Client: What surface does my antibody Fv cover on its target, a DUF551 domain-containing protein from Xenorhabdus?

Target: MDWIKCSDRLPDIYADILFVRNGCNDVHTGYLSDILDVFYSYSDDGLFDIECITHWMELPEPPTGE

Starting Fv: VH: QVQLVQSGAEVKKPGASVKVSCKAFGYTYTNYAIHWVRQAPGQGLEWVGMITFSRGNTNYAQKFQGRVTMTRDTSISTAYMELSRLRSDDTAVYYCARNRGDKTPDDIWGQGTMVTVSS VL: DIQMTQSPSSVSASVGDRVTIACRASESVLFLLNWYQQRPGKAPQLLIYAASSLQSGVPSRFSGSGSGTDFTLTINSLQPEDFATYYCQQHKGKQHTFGGGTKLEIK

Consultant: It covers loops and neighbouring strands where aspartates lie among tyrosines, isoleucines and leucines. Every structure and binding outcome here comes from computation, not experiment. HC and LC mark the binder's heavy and light chains, numbered sequentially. Each mutant is built on and compared with the reference, the best design so far.

Client: LC Leu30, in CDR-L1, rests against target Tyr40, Asp45, Gly46 and Leu47. If I order LC Leu30Lys, should I expect better or worse binding?

Consultant: Neither; predicted binding is about the same. Lysine still touches target Asp45 and Leu47 and hydrogen-bonds to the Asp45 backbone. Its long aliphatic stem probably stands in for leucine. The reference stays.

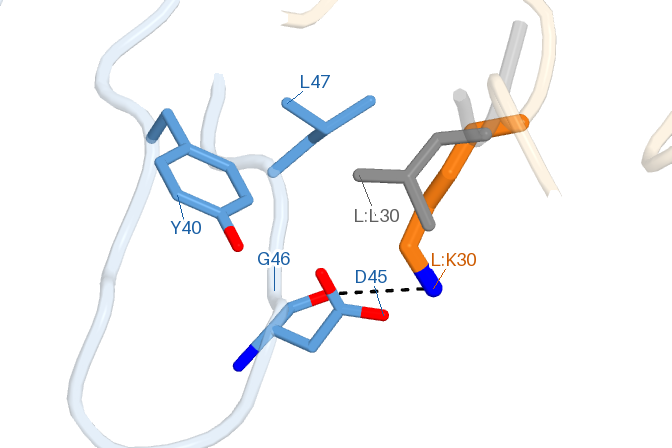
LC Leu30Lys is shown with the old side chain gray, the new one orange, and target Tyr40, Asp45, Gly46 and Leu47 blue. In every panel, a dashed line is a polar contact in that particular model; the description keeps to bonds found in a majority of the models.

Client: HC Tyr32 only grazes target Ile13. Is binding better after HC Tyr32Val together with LC Leu30Met?

Consultant: Not better; essentially unchanged in the prediction. Valine also grazes target Ile13, while methionine covers target Tyr40, Gly46 and Leu47, apparently doing much of leucine's job. Neither mutation is kept.

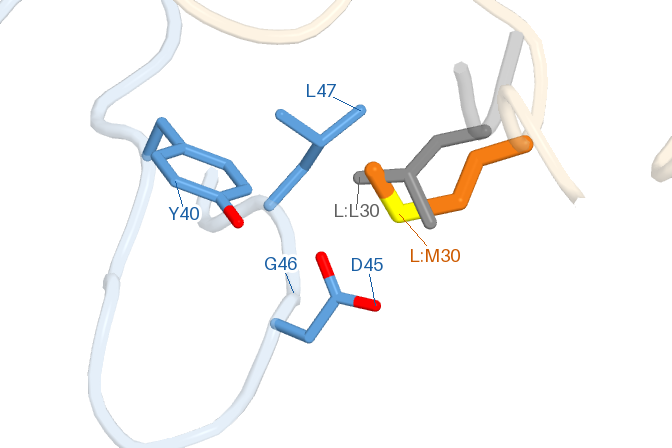
LC Leu30Met appears with target Tyr40, Asp45, Gly46 and Leu47.

Client: HC Arg100, in CDR-H3, forms a salt bridge with target Asp37 and hydrogen-bonds to the backbone of target Ser33, Asp34 and Leu36. Following HC Arg100Asn, how does the binder compare?

Consultant: It is predicted to bind better, and becomes the reference. Asparagine gives up those bonds and simply leans on target Asp34. Elsewhere, HC Thr52 meets target Tyr14 and the LC Gly93 backbone bonds to target Tyr31, but other contacts vanish, so the interface offers no clear explanation.

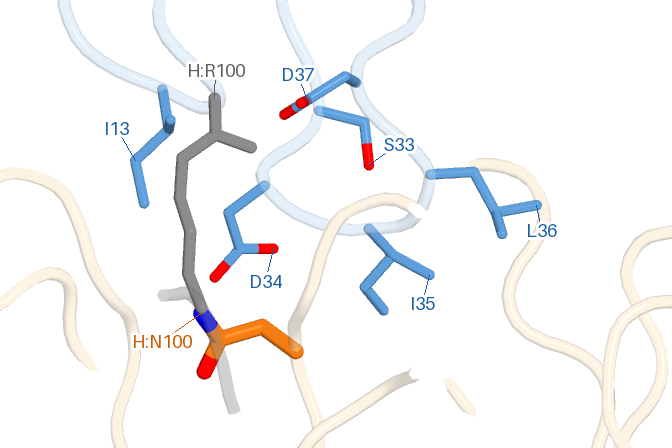
HC Arg100Asn is shown with target Ile13 and Ser33 through Asp37.

Client: HC Arg55, in CDR-H2, now has a salt bridge to target Asp12. True or false: with HC Arg55Asn, the binder no longer matches the reference.

Consultant: False; it is expected to bind about as well. Asparagine stays against target Asp12 and hydrogen-bonds to it, plausibly offsetting the lost charge pair. The reference is unchanged.

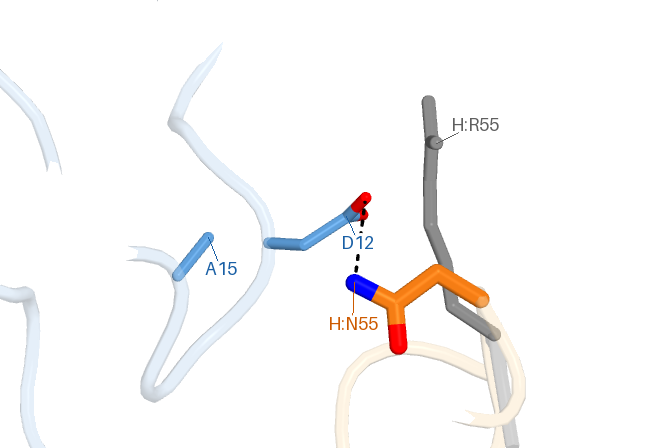
HC Arg55Asn appears with target Asp12 and Ala15.

Client: HC Asn31, in CDR-H1, touches target Ile13 and bonds to its backbone. Would swapping in HC Asn31Val be an upgrade?

Consultant: No, a predicted downgrade. Valine makes no lasting contact with the target. Its side chain cannot hydrogen-bond, which likely makes it a poor partner for this exposed stretch of backbone.

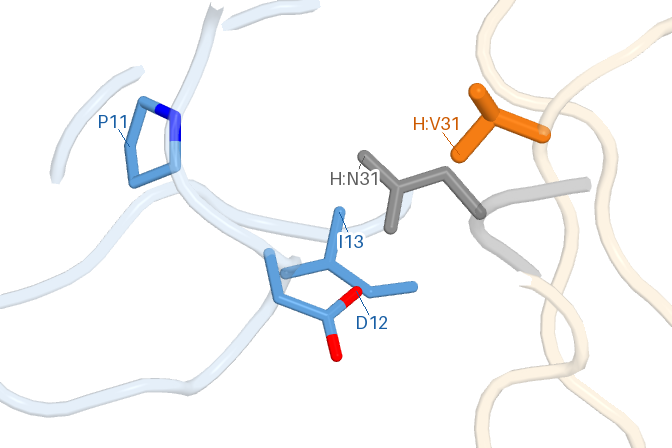
HC Asn31Val is drawn with target Pro11, Asp12 and Ile13.

Client: HC Asn100 lies against target Asp34, and LC Leu30 against target Gly46 and Leu47. Is HC Asn100Leu with LC Leu30Ser predicted to bind more strongly?

Consultant: No, it is predicted to bind far more weakly, and its placement is too uncertain to read contacts from. Leucine may be ill suited beside an aspartate, and serine too small and polar to cover target Leu47, but their effects cannot be separated.

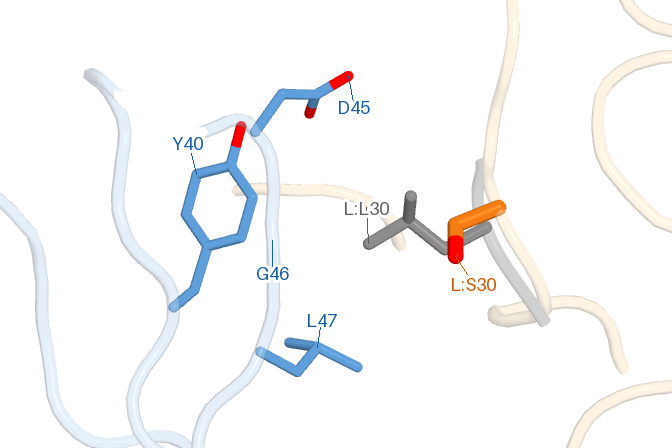
LC Leu30Ser, with the mutant laid onto the earlier design's pose, is shown with target Tyr40, Asp45, Gly46 and Leu47.

Client: LC Lys92, in CDR-L3, lies along target Tyr40 and pairs with target Asp45. I'm considering ordering LC Lys92Thr. Better or worse?

Consultant: Worse; computed binding drops. Threonine merely brushes target Tyr31. It seems to lack both the reach for the target's Tyr40 ring and the charge for its Asp45.

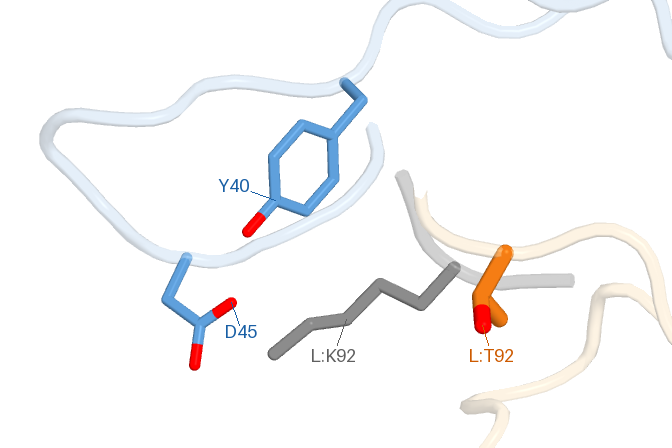
LC Lys92Thr appears with target Tyr40 and Asp45.

Client: Back to HC Arg55 and its salt bridge with target Asp12. Is binding better after HC Arg55Asp, or not?

Consultant: It's predicted to be worse. No reliable arrangement of the complex emerges, so the reason is tentative: an aspartate would probably repel target Asp12, whereas neutral asparagine is tolerated.

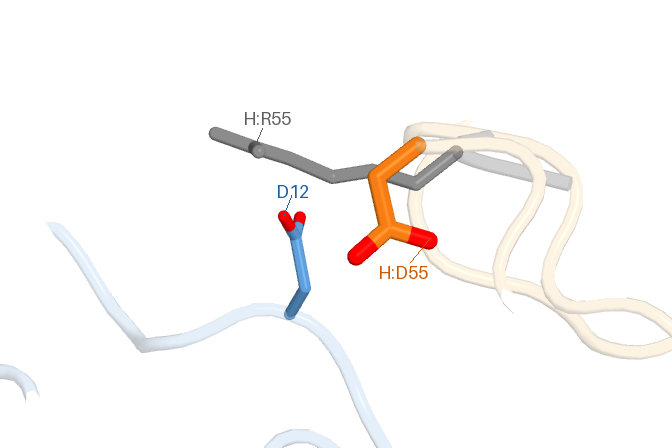
HC Arg55Asp is shown with target Asp12.

Client: And following LC Lys92Leu, which replaces that lysine beside target Tyr40 and Asp45, how does binding compare?

Consultant: Modelled binding is worse than the reference's. Leucine retains contact with target Tyr40 but loses the salt bridge. Taken with threonine, this suggests that packing alone is insufficient and the positive charge matters.

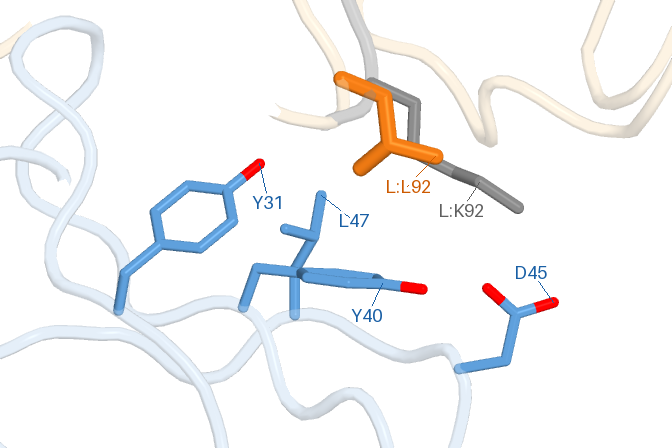
LC Lys92Leu is drawn with target Tyr31, Tyr40, Asp45 and Leu47.

Client: HC Asp107, in CDR-H3, has no stable contact with the target. True or false: HC Asp107Phe binds less well than the reference.

Consultant: False; it is predicted to bind far better, and is the new reference. Phenylalanine settles against target Ile35, and HC Asn99 gains a hydrogen bond to the target's Asp34 backbone. Covering a hydrophobic side chain is the likely benefit; removing a negative charge near an acidic target may also help.

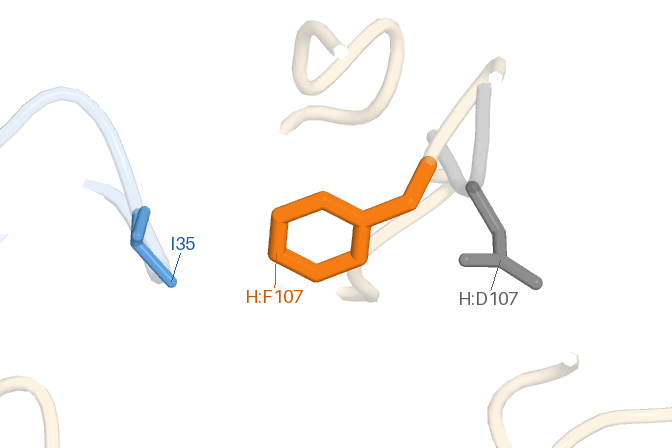
HC Asp107Phe appears with target Ile35.

Client: HC Met50 presses on target Tyr14, and HC Lys103 forms a salt bridge with target Glu51. Suppose someone swaps in HC Met50Val and HC Lys103Tyr. An upgrade?

Consultant: No, a large predicted downgrade. Valine hardly reaches target Tyr14. Tyrosine gives up the salt bridge, instead touching target Asp37 and bonding to it through its own backbone. Lost packing, lost charge pairing or both could be responsible.

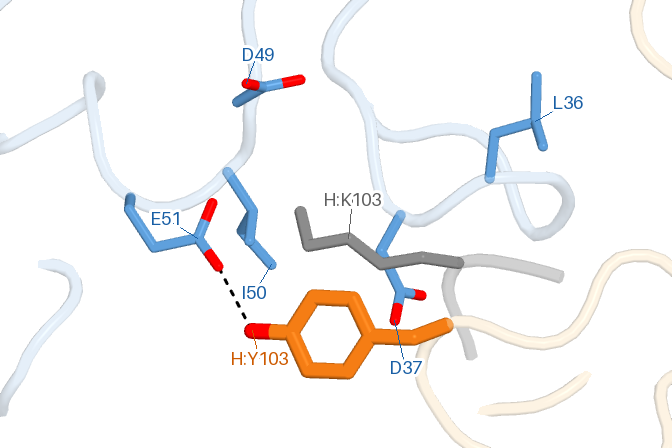
HC Lys103Tyr is shown with target Leu36, Asp37, Asp49, Ile50 and Glu51.

Client: In this reference, HC Arg55 touches target Asp12 but sits near target Arg9, while HC Asp102 sits near target Asp37. Is HC Arg55Asn with HC Asp102Asn predicted to bind more strongly?

Consultant: Yes, it is, and both carry forward into the reference. HC Asn55 hydrogen-bonds to target Asp12, and HC Asn102 skims target Leu36 and Asp37. Each mutation removes a like-charge pairing, which probably eases repulsion. HC Arg55Asn alone is neutral on an earlier reference, but neither is isolated on this one, so the credit goes to the pair.

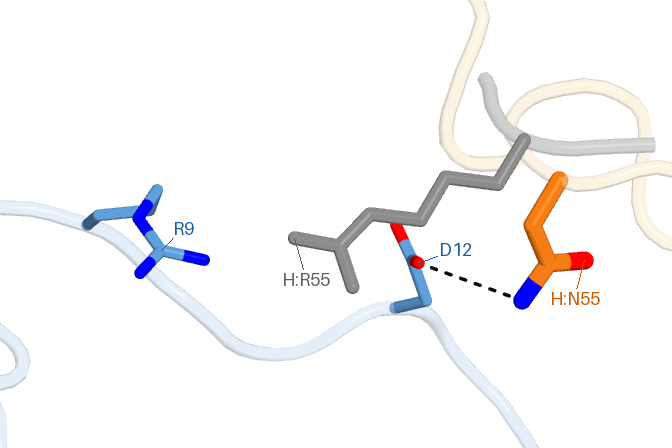
HC Arg55Asn is drawn with target Arg9 and Asp12.

Client: Given that light touch on target Leu36 and Asp37, if I order HC Asn102His, does it bind better or worse?

Consultant: Neither; the prediction is about the same. Histidine touches and hydrogen-bonds to target Asp37, and its backbone bonds to that of target Leu36. These polar contacts may only repay the cost of displacing water. Asparagine stays.

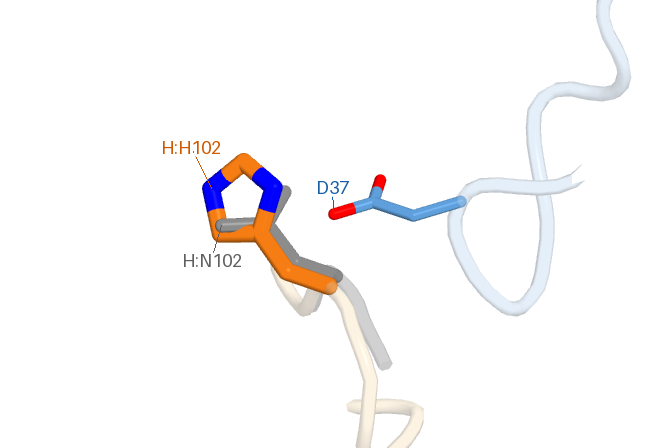
HC Asn102His appears with target Asp37.

Client: HC Asn99, in CDR-H3, hydrogen-bonds to the backbone of target Asp34. Is binding better after HC Asn99Gln?

Consultant: No, it's computed to be worse. Glutamine keeps the bond and adds packing against target Asp34, so the contacts don't explain the drop. Perhaps the longer side chain fits only with strain.

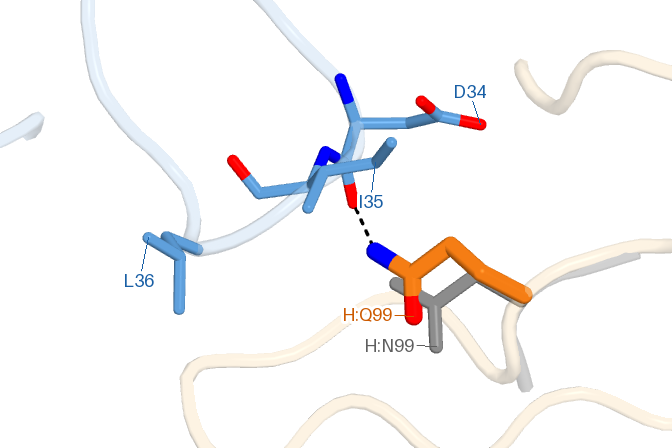
HC Asn99Gln is shown with target Asp34, Ile35 and Leu36.

Client: The backbone of LC Gly93, in CDR-L3, bonds to target Tyr31. Following LC Gly93Asp, how does the binder compare?

Consultant: It is expected to bind comparably. Aspartate only brushes target Tyr31, but the neighbouring LC Lys92 backbone takes over the hydrogen bond, which may compensate. The reference keeps glycine.

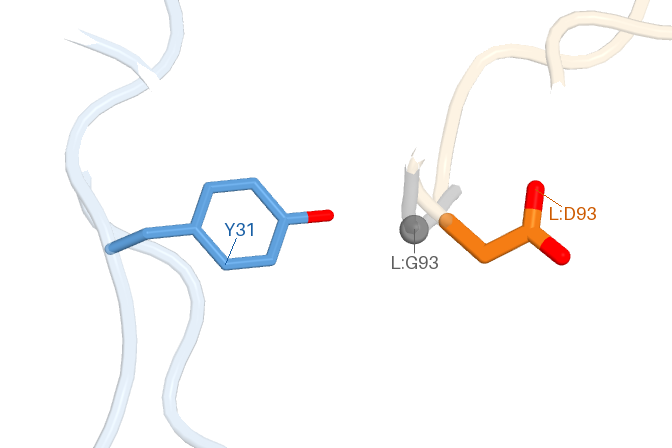
LC Gly93Asp is drawn with target Tyr31.

Client: HC Asn31 now bonds to the backbone of target Pro11 and Ile13, and HC Lys103 still pairs with target Glu51. True or false: HC Asn31Trp with HC Lys103Tyr no longer binds as well.

Consultant: True, it is predicted to bind less well. Tryptophan lies against target Ile13, Leu32 and Asp34 without those backbone bonds, while tyrosine just grazes target Leu36, Asp37 and Glu51. Aromatic bulk apparently fails to replace the polar interactions, though neither mutation can be blamed alone.

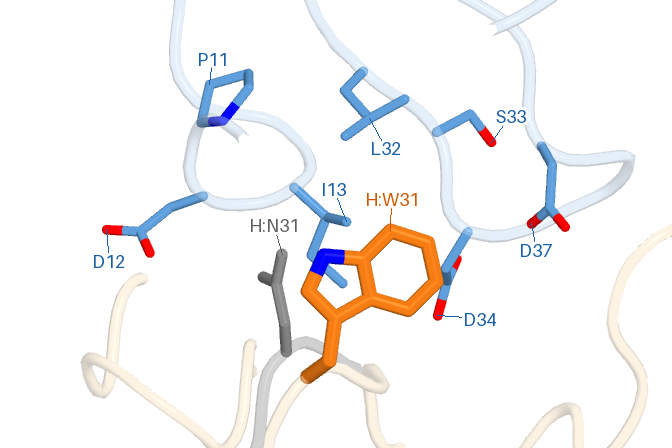
HC Asn31Trp appears with target Pro11 through Ile13, Leu32 through Asp34, and Asp37.

Client: LC Leu30 still covers target Gly46 and Leu47. Would LC Leu30Asp be an upgrade?

Consultant: No, a downgrade in predicted binding. Aspartate holds no steady contact. It lacks the long nonpolar portion shared by leucine, methionine and lysine, and may also be repelled by target Asp45.

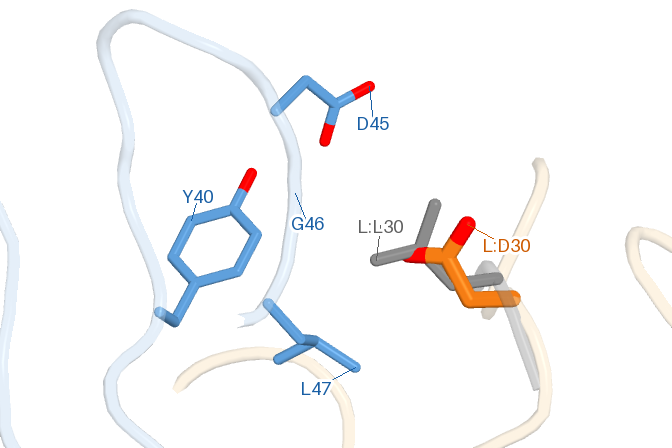
LC Leu30Asp is shown with target Tyr40, Asp45, Gly46 and Leu47.

Client: Which design ranks best overall?

Consultant: The one carrying HC Arg55Asn, HC Arg100Asn, HC Asp102Asn and HC Asp107Phe, with LC unchanged. It is predicted to bind far better than the start, and its interface is modelled with confidence.

Its sequence: VH: QVQLVQSGAEVKKPGASVKVSCKAFGYTYTNYAIHWVRQAPGQGLEWVGMITFSNGNTNYAQKFQGRVTMTRDTSISTAYMELSRLRSDDTAVYYCARNNGNKTPDFIWGQGTMVTVSS VL: DIQMTQSPSSVSASVGDRVTIACRASESVLFLLNWYQQRPGKAPQLLIYAASSLQSGVPSRFSGSGSGTDFTLTINSLQPEDFATYYCQQHKGKQHTFGGGTKLEIK

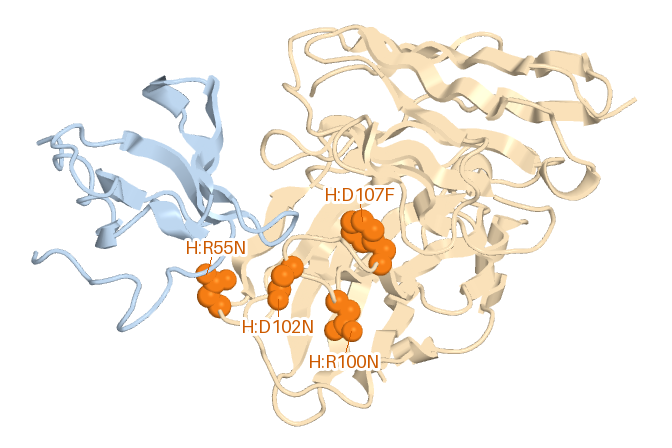
The whole final complex is shown with the target pale blue, the binder pale orange, and side chains that differ from the start as orange spheres.

Client: So what does this target want from a binder?

Consultant: The predictions favor covering its hydrophobic side chains. Target Ile35 takes the aromatic HC Phe107, with HC Pro105, LC Tyr49 and LC His91 around target Leu36. Target Leu47 meets LC Phe31, LC Leu32 and a side chain with nonpolar length at LC position 30. Target Tyr14 is flanked by HC Met50, LC Lys94 and LC His96, though none of those is varied alone.

They favor positive charge at particular sites: LC Lys92 opposite target Asp45 has the clearest support, while LC Lys94 pairs with target Asp16 and HC Lys103 with target Glu51. Along the target's loops they favor compact, neutral polar residues, with HC Asn31 and HC Asn99 bonding to backbone, and asparagine at HC positions 55, 100 and 102, the last also accepting histidine.

They argue against aspartate at HC position 55 or LC position 30, uncharged replacements for LC Lys92, giving up the hydrogen bonding of HC Asn31, and lengthening HC Asn99. Extra contacts alone are no guarantee of better predicted binding.